The target was a eukaryotic Trm112p-like protein. Its binding site combined helices and loops, with hydrophobic side chains lying among charged ones.

Target sequence: MRLMTHNFLLCNVAVRNRVDFSTVEMRLEEREDDFNREFILKLIKKIDWAAFRSGAADIGYTIPETLPSDLNDEVLKNIHHALLELEVMSGKLVCRHCGREYVIEQGIPNMLLREDEV

The starting binder was a 123-residue nanobody: QVQLVESGGGLVQAGGSLRLSCAASGSISSLGLMGWYRQAPGKERELVAAIISNGGTDYADSVKGRFTISRDNAKNTVYLQMNSLKPEDTAVYYCNFLDIEGFSGSEGEFDYWGKGTPVTVSS

The two are predicted to dock like this:
Amino acid sequence: MRLMTHNFLLCNVAVRNRVDFSTVEMRLEEREDDFNREFILKLIKKIDWAAFRSGAADIGYTIPETLPSDLNDEVLKNIHHALLELEVMSGKLVCRHCGREYVIEQGIPNMLLREDEV
Amino acid sequence: QVQLVESGGGLVQAGGSLRLSCAASGSISSLGLMGWYRQAPGKERELVAAIISNGGTDYADSVKGRFTISRDNAKNTVYLQMNSLKPEDTAVYYCNFLDIEGFSGSEGEFDYWGKGTPVTVSS
């Protein structure tokens, strides 16, 4: 699971509440992905920067407190690396509000609700 | 390649309801971000509502409690139920899909837009 995916995930029980990575038994891998300037520029207009920084901190990566005003290639490549090239292969997401856990296996978060949660 | 087709726009009186549909054709990632944007004359395009394939939603403050976004994954279709419409909701409504899970940096398009469907709310 990439930080890009994490940024658009919300708790399916406590609607509009964020989910956090648990550091317990978390397995992180790095991967290479080709840099696409236009994709990153469009993506940063849609992401929640605070949620991105928070998710990055949970996995041990430091993101500036605010989006830099100068979006040069060095800045965009750092954003690209953090959003697309760091992958949580196994671990858990935990809702800040209700404590609901969502398991990550083989890089895929299980966001399915039980019938009594629908 | 993905194509987006909006429908359901039209003229409605204030206090009325409309339901917009956006049908997507082609290959779509299961975790893609779909949503509705609107643009009134002389204004910038703004987010109205967004939904990710797992059911997570976000709404503009101006539409909360009045609009509901929903998704039918089997039909690759997103709906916007618009209730208690106001003249300020008058705009062209655009469907958007950002392919966040299927994206590989060197490949293809990832940001898809429909042609728009006009909505007019008369007082």
């Amino acid at each position: 699971m990439r930080l890009m995916t994490h940024n658009f995930l919300l708790c399916n029980v406590a609607v509009r509440n964020r989910v956090d990575f648990s550091t317990v038994e978390m397995r992180l891998e790095e991967r290479e992905d080709d840099f696409n300037r236009e994709f990153i520029l469009k993506l940063i207009k849609k992401i929640d920067w605070a949620a991105f920084r928070s998710g990055a901190a949970d996995i041990g990566y430091t993101i500036p407190e605010t989006l830099p005003s100068d979006l040069n290639d060095e800045v965009l490549k750092n954003i690209h690396h953090a959003l697309l090239e760091l992958e949580v292969m196994s671990g858990k997401l935990v809702c800040r509000h209700c404590g609901r856990e969502y398991v990550i296996e083989q890089g895929i978060p299980n966001m399915l609700l039980r019938e009594d949660e629908v | 390649q993905v194509q987006l087709v909006e429908s359901g726009g039209g003229l409605v009186q204030a206090g009325g309801s409309l339901r917009l549909s956006c049908a997507a054709s082609g290959s779509i990632s299961s975790l893609g971000l779909m949503g509705w944007y609107r643009q009134a004359p002389g204004k910038e395009r703004e987010l109205v509502a967004a939904i990710i394939s797992n059911g997570g939603t976000d709404y503009a403050d101006s539409v909360k409690g009045r609009f509901t976004i929903s998704r039918d994954n089997a039909k690759n279709t997103v709906y916007l139920q618009m209730n208690s419409l106001k003249p300020e909701d008058t705009a062209v409504y655009y469907c958007n899909f950002l392919d966040i899970e299927g994206f590989s940096g060197s490949e293809g398009e990832f940001d898809y837009w429909g042609k728009g469907t006009p909505v007019t709310v008369s007082s």

Both chains are numbered sequentially, without an antibody numbering scheme. Nothing was measured at the bench: all structures and outcomes were computed.

The nanobody initially relied mostly on CDR3, which lay against target Phe39, Lys42 and Lys46, while all three CDRs touched target Phe8.

The first variant paired p.Leu98Phe with p.Phe110Val in CDR3, and predicted binding was weaker. Binder Leu98 had rested against target Lys46, and binder Phe110 against target Glu38, Phe39 and Lys42. The variant could not be placed reliably. Crowding at 98 or the loss of a broad ring at 110 could have been responsible. The starting design was retained.

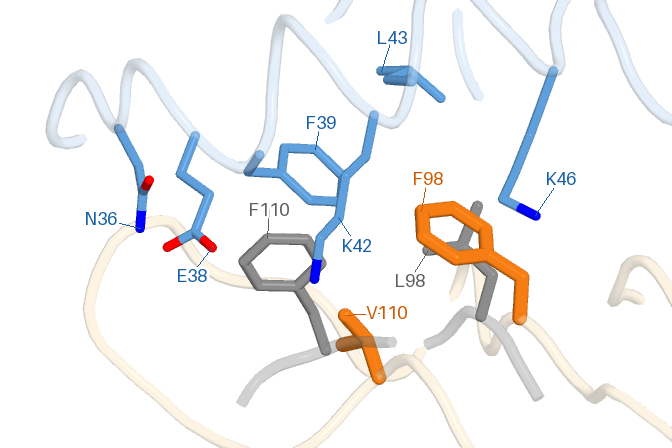
Mutations p.Leu98Phe and p.Phe110Val, with old side chains in gray, new ones in orange, and target residues including Phe39, Lys42 and Lys46 in blue. Each close-up shows one of several predicted models, with close polar atoms joined by dashes; the discussion ignores those that don't recur across predictions.

With p.Asn54Tyr, p.Leu98Met, p.Gly108Asn and p.Asp111Glu, predicted affinity rose. In CDR2, Tyr54 reached target Leu9 as well as Met111. The binder's flexible Met98 touched target Phe39, Lys42 and Leu43 besides Lys46. Binder Glu111, longer than aspartate, formed salt bridges with both lysines instead of Lys42 alone. Binder position 108 still had no steady partner, while the Glu101 backbone gained a hydrogen bond to target Arg2. Longer reach plausibly helped, though no single mutation could be credited. All four were carried forward.

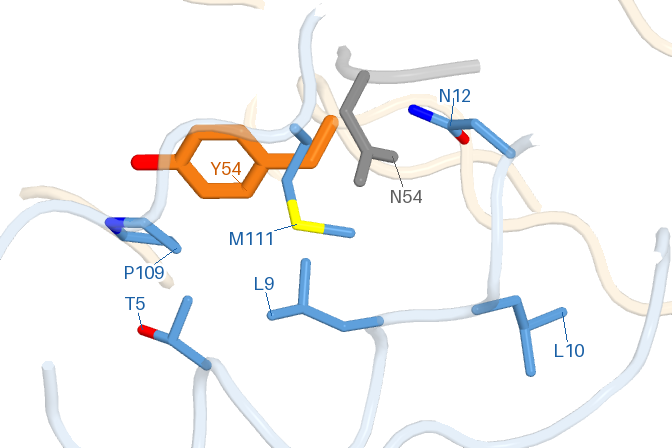
Mutation p.Asn54Tyr with target Leu9, Pro109 and Met111.

Combining p.Phe103Glu and p.Gly105Thr was predicted to be very harmful. Binder Phe103 had nestled against target Asn36, Phe39 and Leu84, and the backbones at 103 and 105 had hydrogen-bonded to target Arg2 and Asp33, respectively. No dependable pose emerged. A charge probably suited that largely hydrophobic patch poorly, and threonine may have restricted the loop.

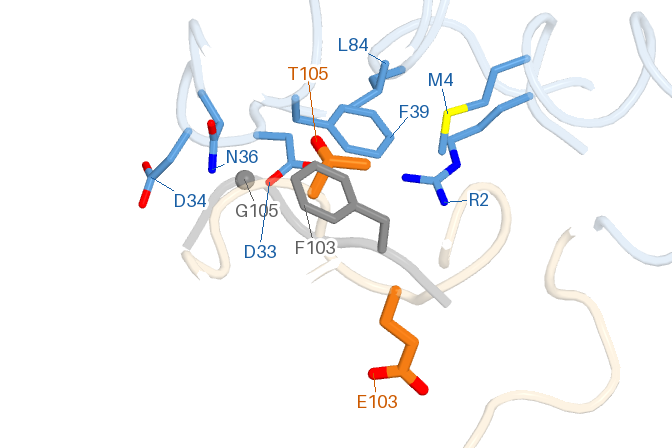
Mutations p.Phe103Glu and p.Gly105Thr laid onto the earlier pose, with target Asp33, Phe39 and Leu84.

At the same positions, p.Phe103Leu and p.Gly105Ser made predicted binding far weaker, again leaving the pose uncertain. Even this milder pair was not tolerated, suggesting that the loop needed an aromatic ring against target Phe39, glycine's backbone freedom near target Asp33, or both.

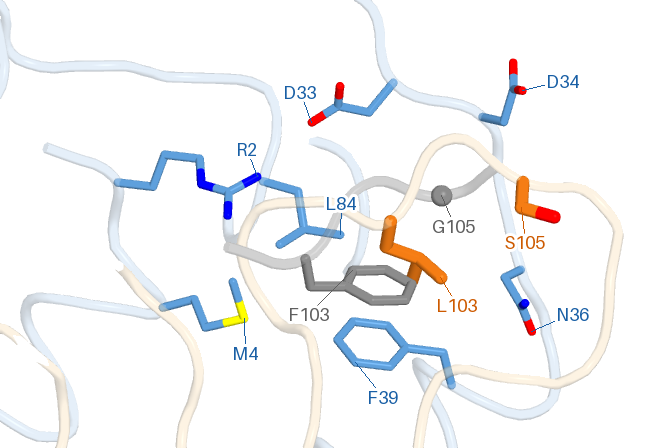
Mutations p.Phe103Leu and p.Gly105Ser with target Asp33, Phe39 and Leu84.

Next came p.Asp99Tyr, p.Ile100Arg, p.Ser104Ala and p.Ser106Asn, and predicted affinity fell sharply. Binder Ile100 had sat against target Met4 and Phe8, and binder Ser104 had hydrogen-bonded to target Asp33; the other two had only grazed the surface. Arginine at a hydrophobic contact was a likely liability, but with four mutations and no trustworthy pose, the cause stayed open.

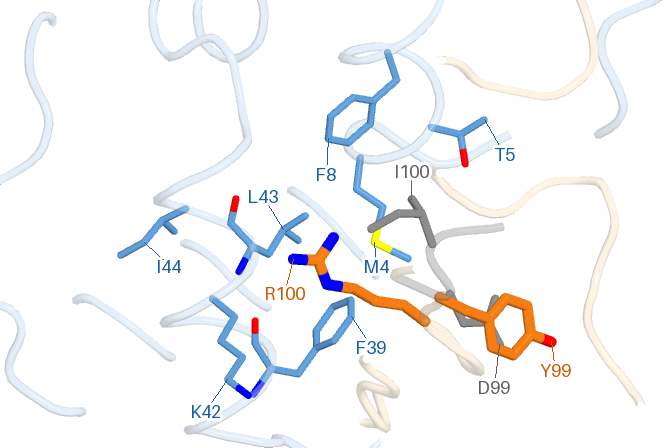
Mutations p.Ile100Arg and p.Asp99Tyr laid onto the earlier pose, with target Met4, Phe8 and Phe39.

Predicted binding was much weaker with p.Asn96Asp and p.Glu111Pro. Binder Asn96 had hydrogen-bonded to target Lys46, and binder Glu111 had paired with target Lys42 and Lys46. The new complex could not be modelled with confidence. Proline cannot form salt bridges and constrains the backbone, and an acid at 96 apparently did not compensate.

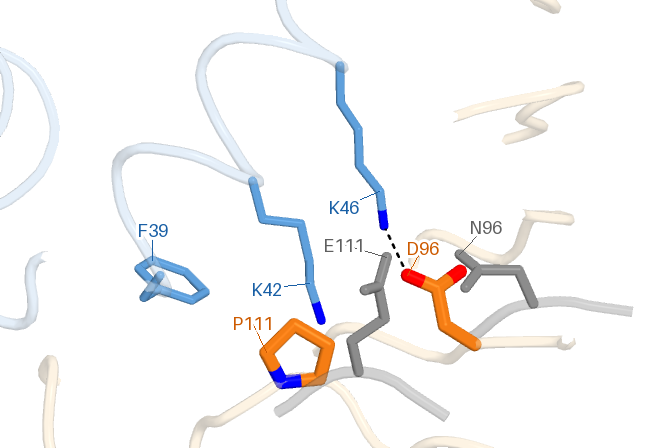
Mutations p.Glu111Pro and p.Asn96Asp with target Phe39, Lys42 and Lys46.

The pair p.Tyr59Ala and p.Glu107Asp was predicted to be helpful. Binder position 59 had no lasting target contact before or after, and position 107 kept its backbone hydrogen bond to target Asn36. The contacts did not explain the gain. Both mutations joined the best design so far.

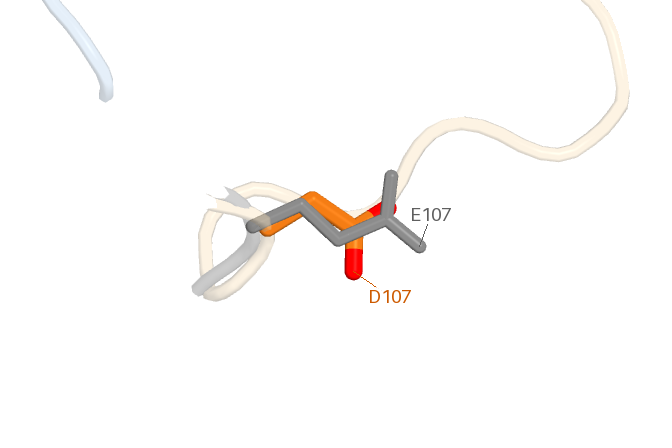
Mutation p.Glu107Asp, with no target residue near enough to draw.

In CDR1, p.Leu31Ser left predicted affinity about the same. Leucine had only brushed target Thr5 and Leu9, and serine made no steady contact, so there seemed to be little to lose. The mutation was not adopted.

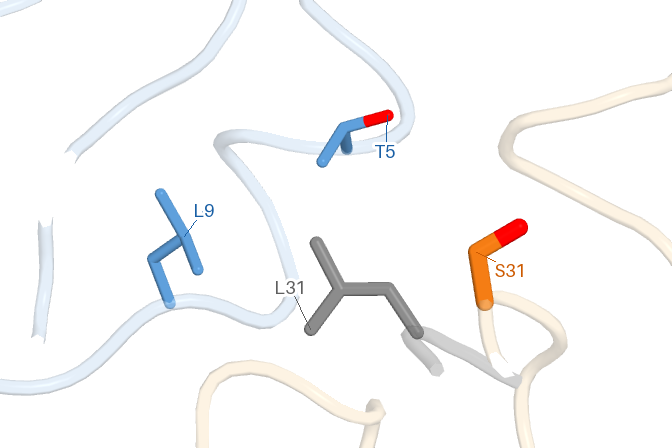
Mutation p.Leu31Ser with target Thr5 and Leu9.

When p.Phe103Trp was combined with p.Gly105Leu, predicted affinity fell. Binder Phe103 had contacted target Arg2, Met4, Asn36, Phe39 and Leu84, whereas tryptophan found no stable partner. Binder Leu105 touched target Phe39, its backbone bonding to target Asn36 instead of Asp33. Binder Ser104 also lost that aspartate, and binder Glu101 traded its backbone bond to target Arg2 for a salt bridge. The extra bulk appeared to rearrange the loop, and the pair was dropped.

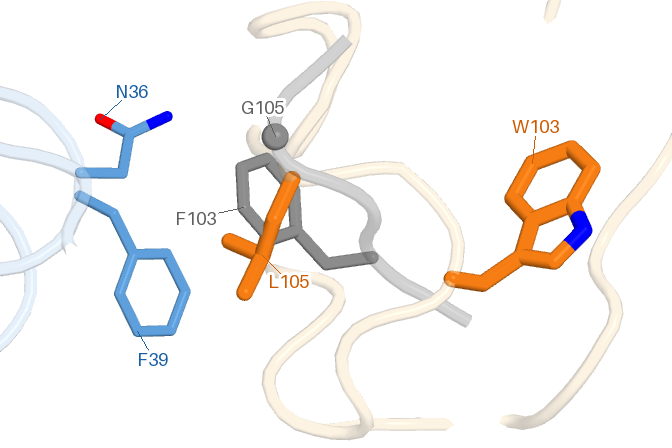
Mutations p.Phe103Trp and p.Gly105Leu with target Asn36 and Phe39, the old binder laid onto the new pose.

On its own, p.Met98Tyr was predicted to be very harmful. Tyrosine kept methionine's contacts with target Phe39, Lys42, Leu43 and Lys46, and even added hydrogen bonds to the backbones of Phe39 and Leu43. The contacts therefore did not account for the loss; a rigid ring may have strained a space that suited a flexible chain. Methionine stayed.

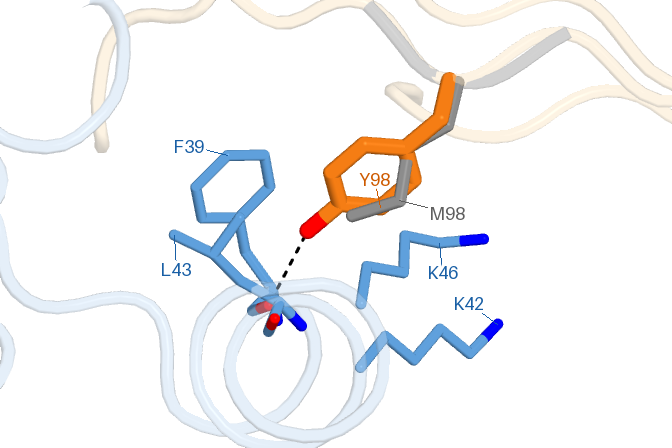
Mutation p.Met98Tyr with target Phe39, Lys42, Leu43 and Lys46.

Together, p.Ser53Leu and p.Phe103Tyr made predicted binding stronger. Where serine had lacked a steady partner, binder Leu53 lay against target Thr5 and Phe8 and shared a backbone-to-backbone hydrogen bond with Phe8. Its neighbour Ile52 gained contact with target Leu10. Binder Tyr103 held on to target Arg2, Phe39 and Leu84 but not Met4 or Asn36, and binder Ser104 and Asp107 lost their hydrogen bonds. The closer fit of CDR2 may have outweighed these losses, although neither mutation was tried alone. Both were kept.

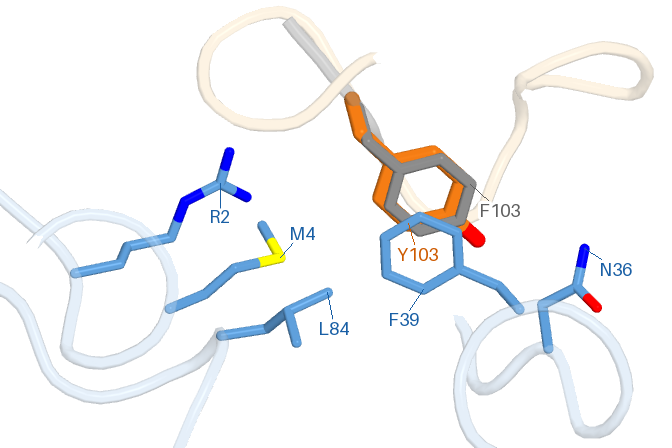
Mutation p.Phe103Tyr with target Arg2, Phe39 and Leu84.

The CDR1 mutation p.Leu33Ala lowered predicted affinity. Alanine still touched target Phe8, and binder Asp107 regained its backbone bond to target Asn36. A methyl group presumably covered the aromatic ring less well than leucine, which was retained.

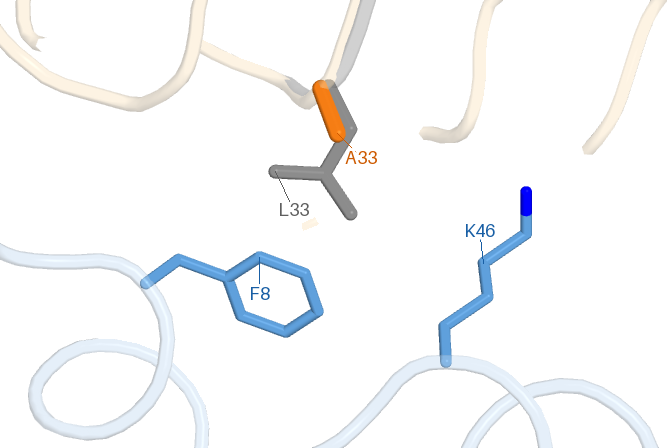
Mutation p.Leu33Ala with target Phe8 and Lys46.

For p.Leu53Arg with p.Tyr103Leu, predicted binding was far weaker. Binder Arg53 lost hold of target Thr5 and Phe8, and binder Leu103 merely skimmed target Arg2. The pose shifted: binder Tyr54, Asp58 and Met98 picked up target Leu112, Arg16 and Phe8, respectively, while binder Tyr37, Ile52 and Tyr54 lost target Lys46, Leu10 and Leu9. Two anchors had probably been weakened at once.

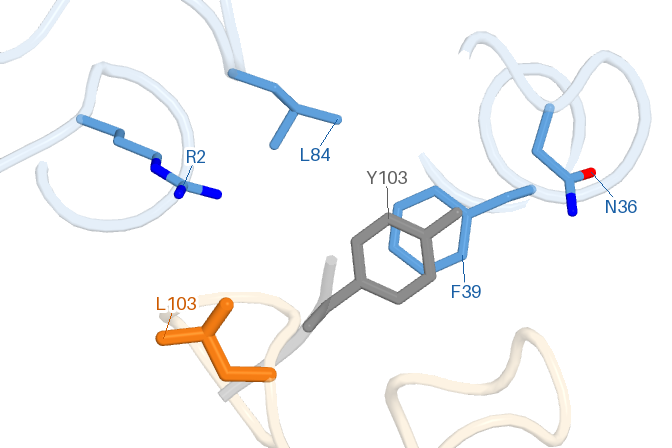
Mutation p.Tyr103Leu with target Arg2, Phe39 and Leu84.

Introducing p.Ser106Trp and p.Phe110Glu brought a steep fall in predicted affinity, with no reliable pose. Binder Ser106 had hardly met target Asp34, but binder Phe110 had covered target Glu38, Phe39 and Lys42. Glutamate may have both given up that packing and repelled Glu38, though the bulky tryptophan could also have interfered.

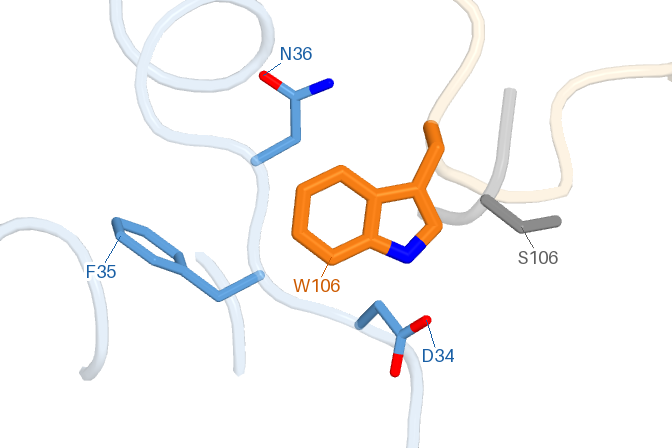
Mutation p.Ser106Trp laid onto the earlier pose, with target Asp34, Phe35 and Asn36.

A variant bearing p.Gly105Asn and p.Glu111His was predicted to be highly harmful, and its placement was uncertain. The backbone of binder Gly105 had bonded to target Asp33, and binder Glu111 had bridged target Lys42 and Lys46. Histidine, being mostly neutral, was unlikely to replace those salt bridges, and asparagine may have disturbed the loop.

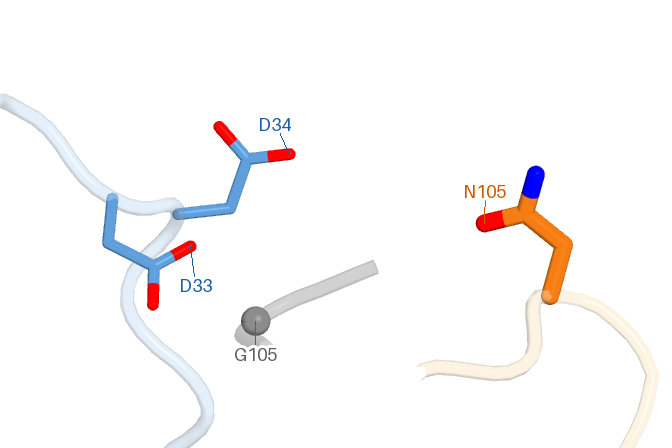
Mutation p.Gly105Asn laid onto the earlier pose, with target Asp33 and Asp34.

With p.Ile52Leu in CDR2, predicted affinity rose. Both side chains contacted target Phe8 and Leu10, so no new partner explained the gain. Moving the branch point away from the backbone perhaps allowed a snugger fit. The mutation was kept.

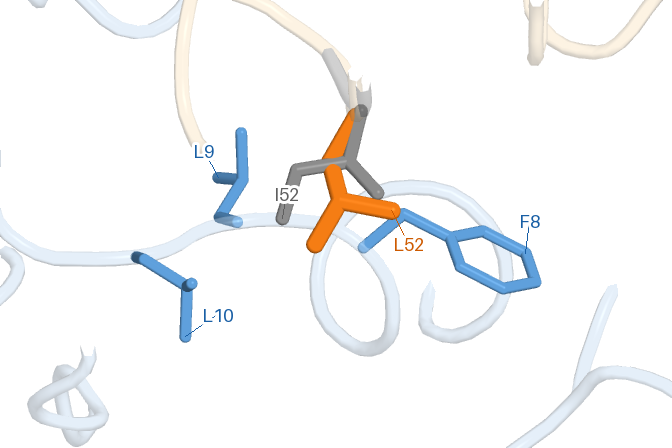
Mutation p.Ile52Leu with target Phe8, Leu9 and Leu10.

That variant was the best overall, with a confidently modelled interface and far stronger predicted binding than the start. It carried p.Ile52Leu, p.Ser53Leu, p.Asn54Tyr, p.Tyr59Ala, p.Leu98Met, p.Phe103Tyr, p.Glu107Asp, p.Gly108Asn and p.Asp111Glu.

Final sequence: QVQLVESGGGLVQAGGSLRLSCAASGSISSLGLMGWYRQAPGKERELVAAILLYGGTDAADSVKGRFTISRDNAKNTVYLQMNSLKPEDTAVYYCNFMDIEGYSGSDNEFEYWGKGTPVTVSS

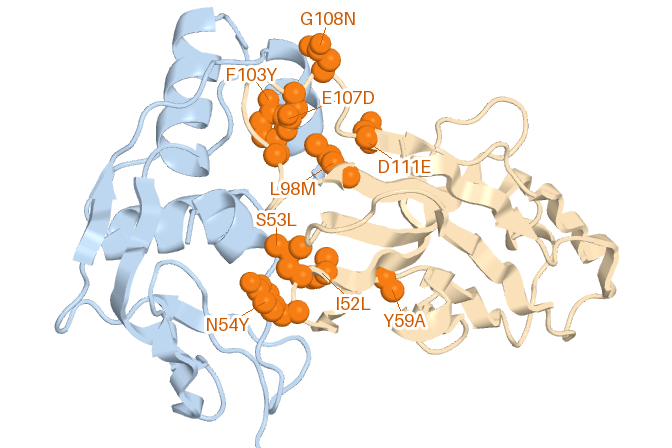
The whole final complex, with the target pale blue, the binder pale orange and side chains that differ from the start as orange spheres.

The predictions favored hydrophobic cover around target Phe8, supplied by binder Leu33, Leu52, Leu53 and Ile100, with binder Tyr54 extending to target Leu9 and Met111. Around target Phe39, they favored a flexible methionine at binder position 98, phenylalanine or tyrosine at 103, and phenylalanine at 110. Target Lys42 and Lys46 were best matched by binder Glu111, with binder Tyr37 and Asn96 hydrogen-bonding to the latter lysine. Binder Gly105 appeared worth preserving near target Asp33, although it was never changed alone.

The clearest things to avoid in the binder were tyrosine at 98 and alanine at 33, each predicted to be harmful by itself. Combined mutations also argued against charges at the hydrophobic positions 53, 100, 103 and 110, leucine or tryptophan at 103, and loss of the acid at 111.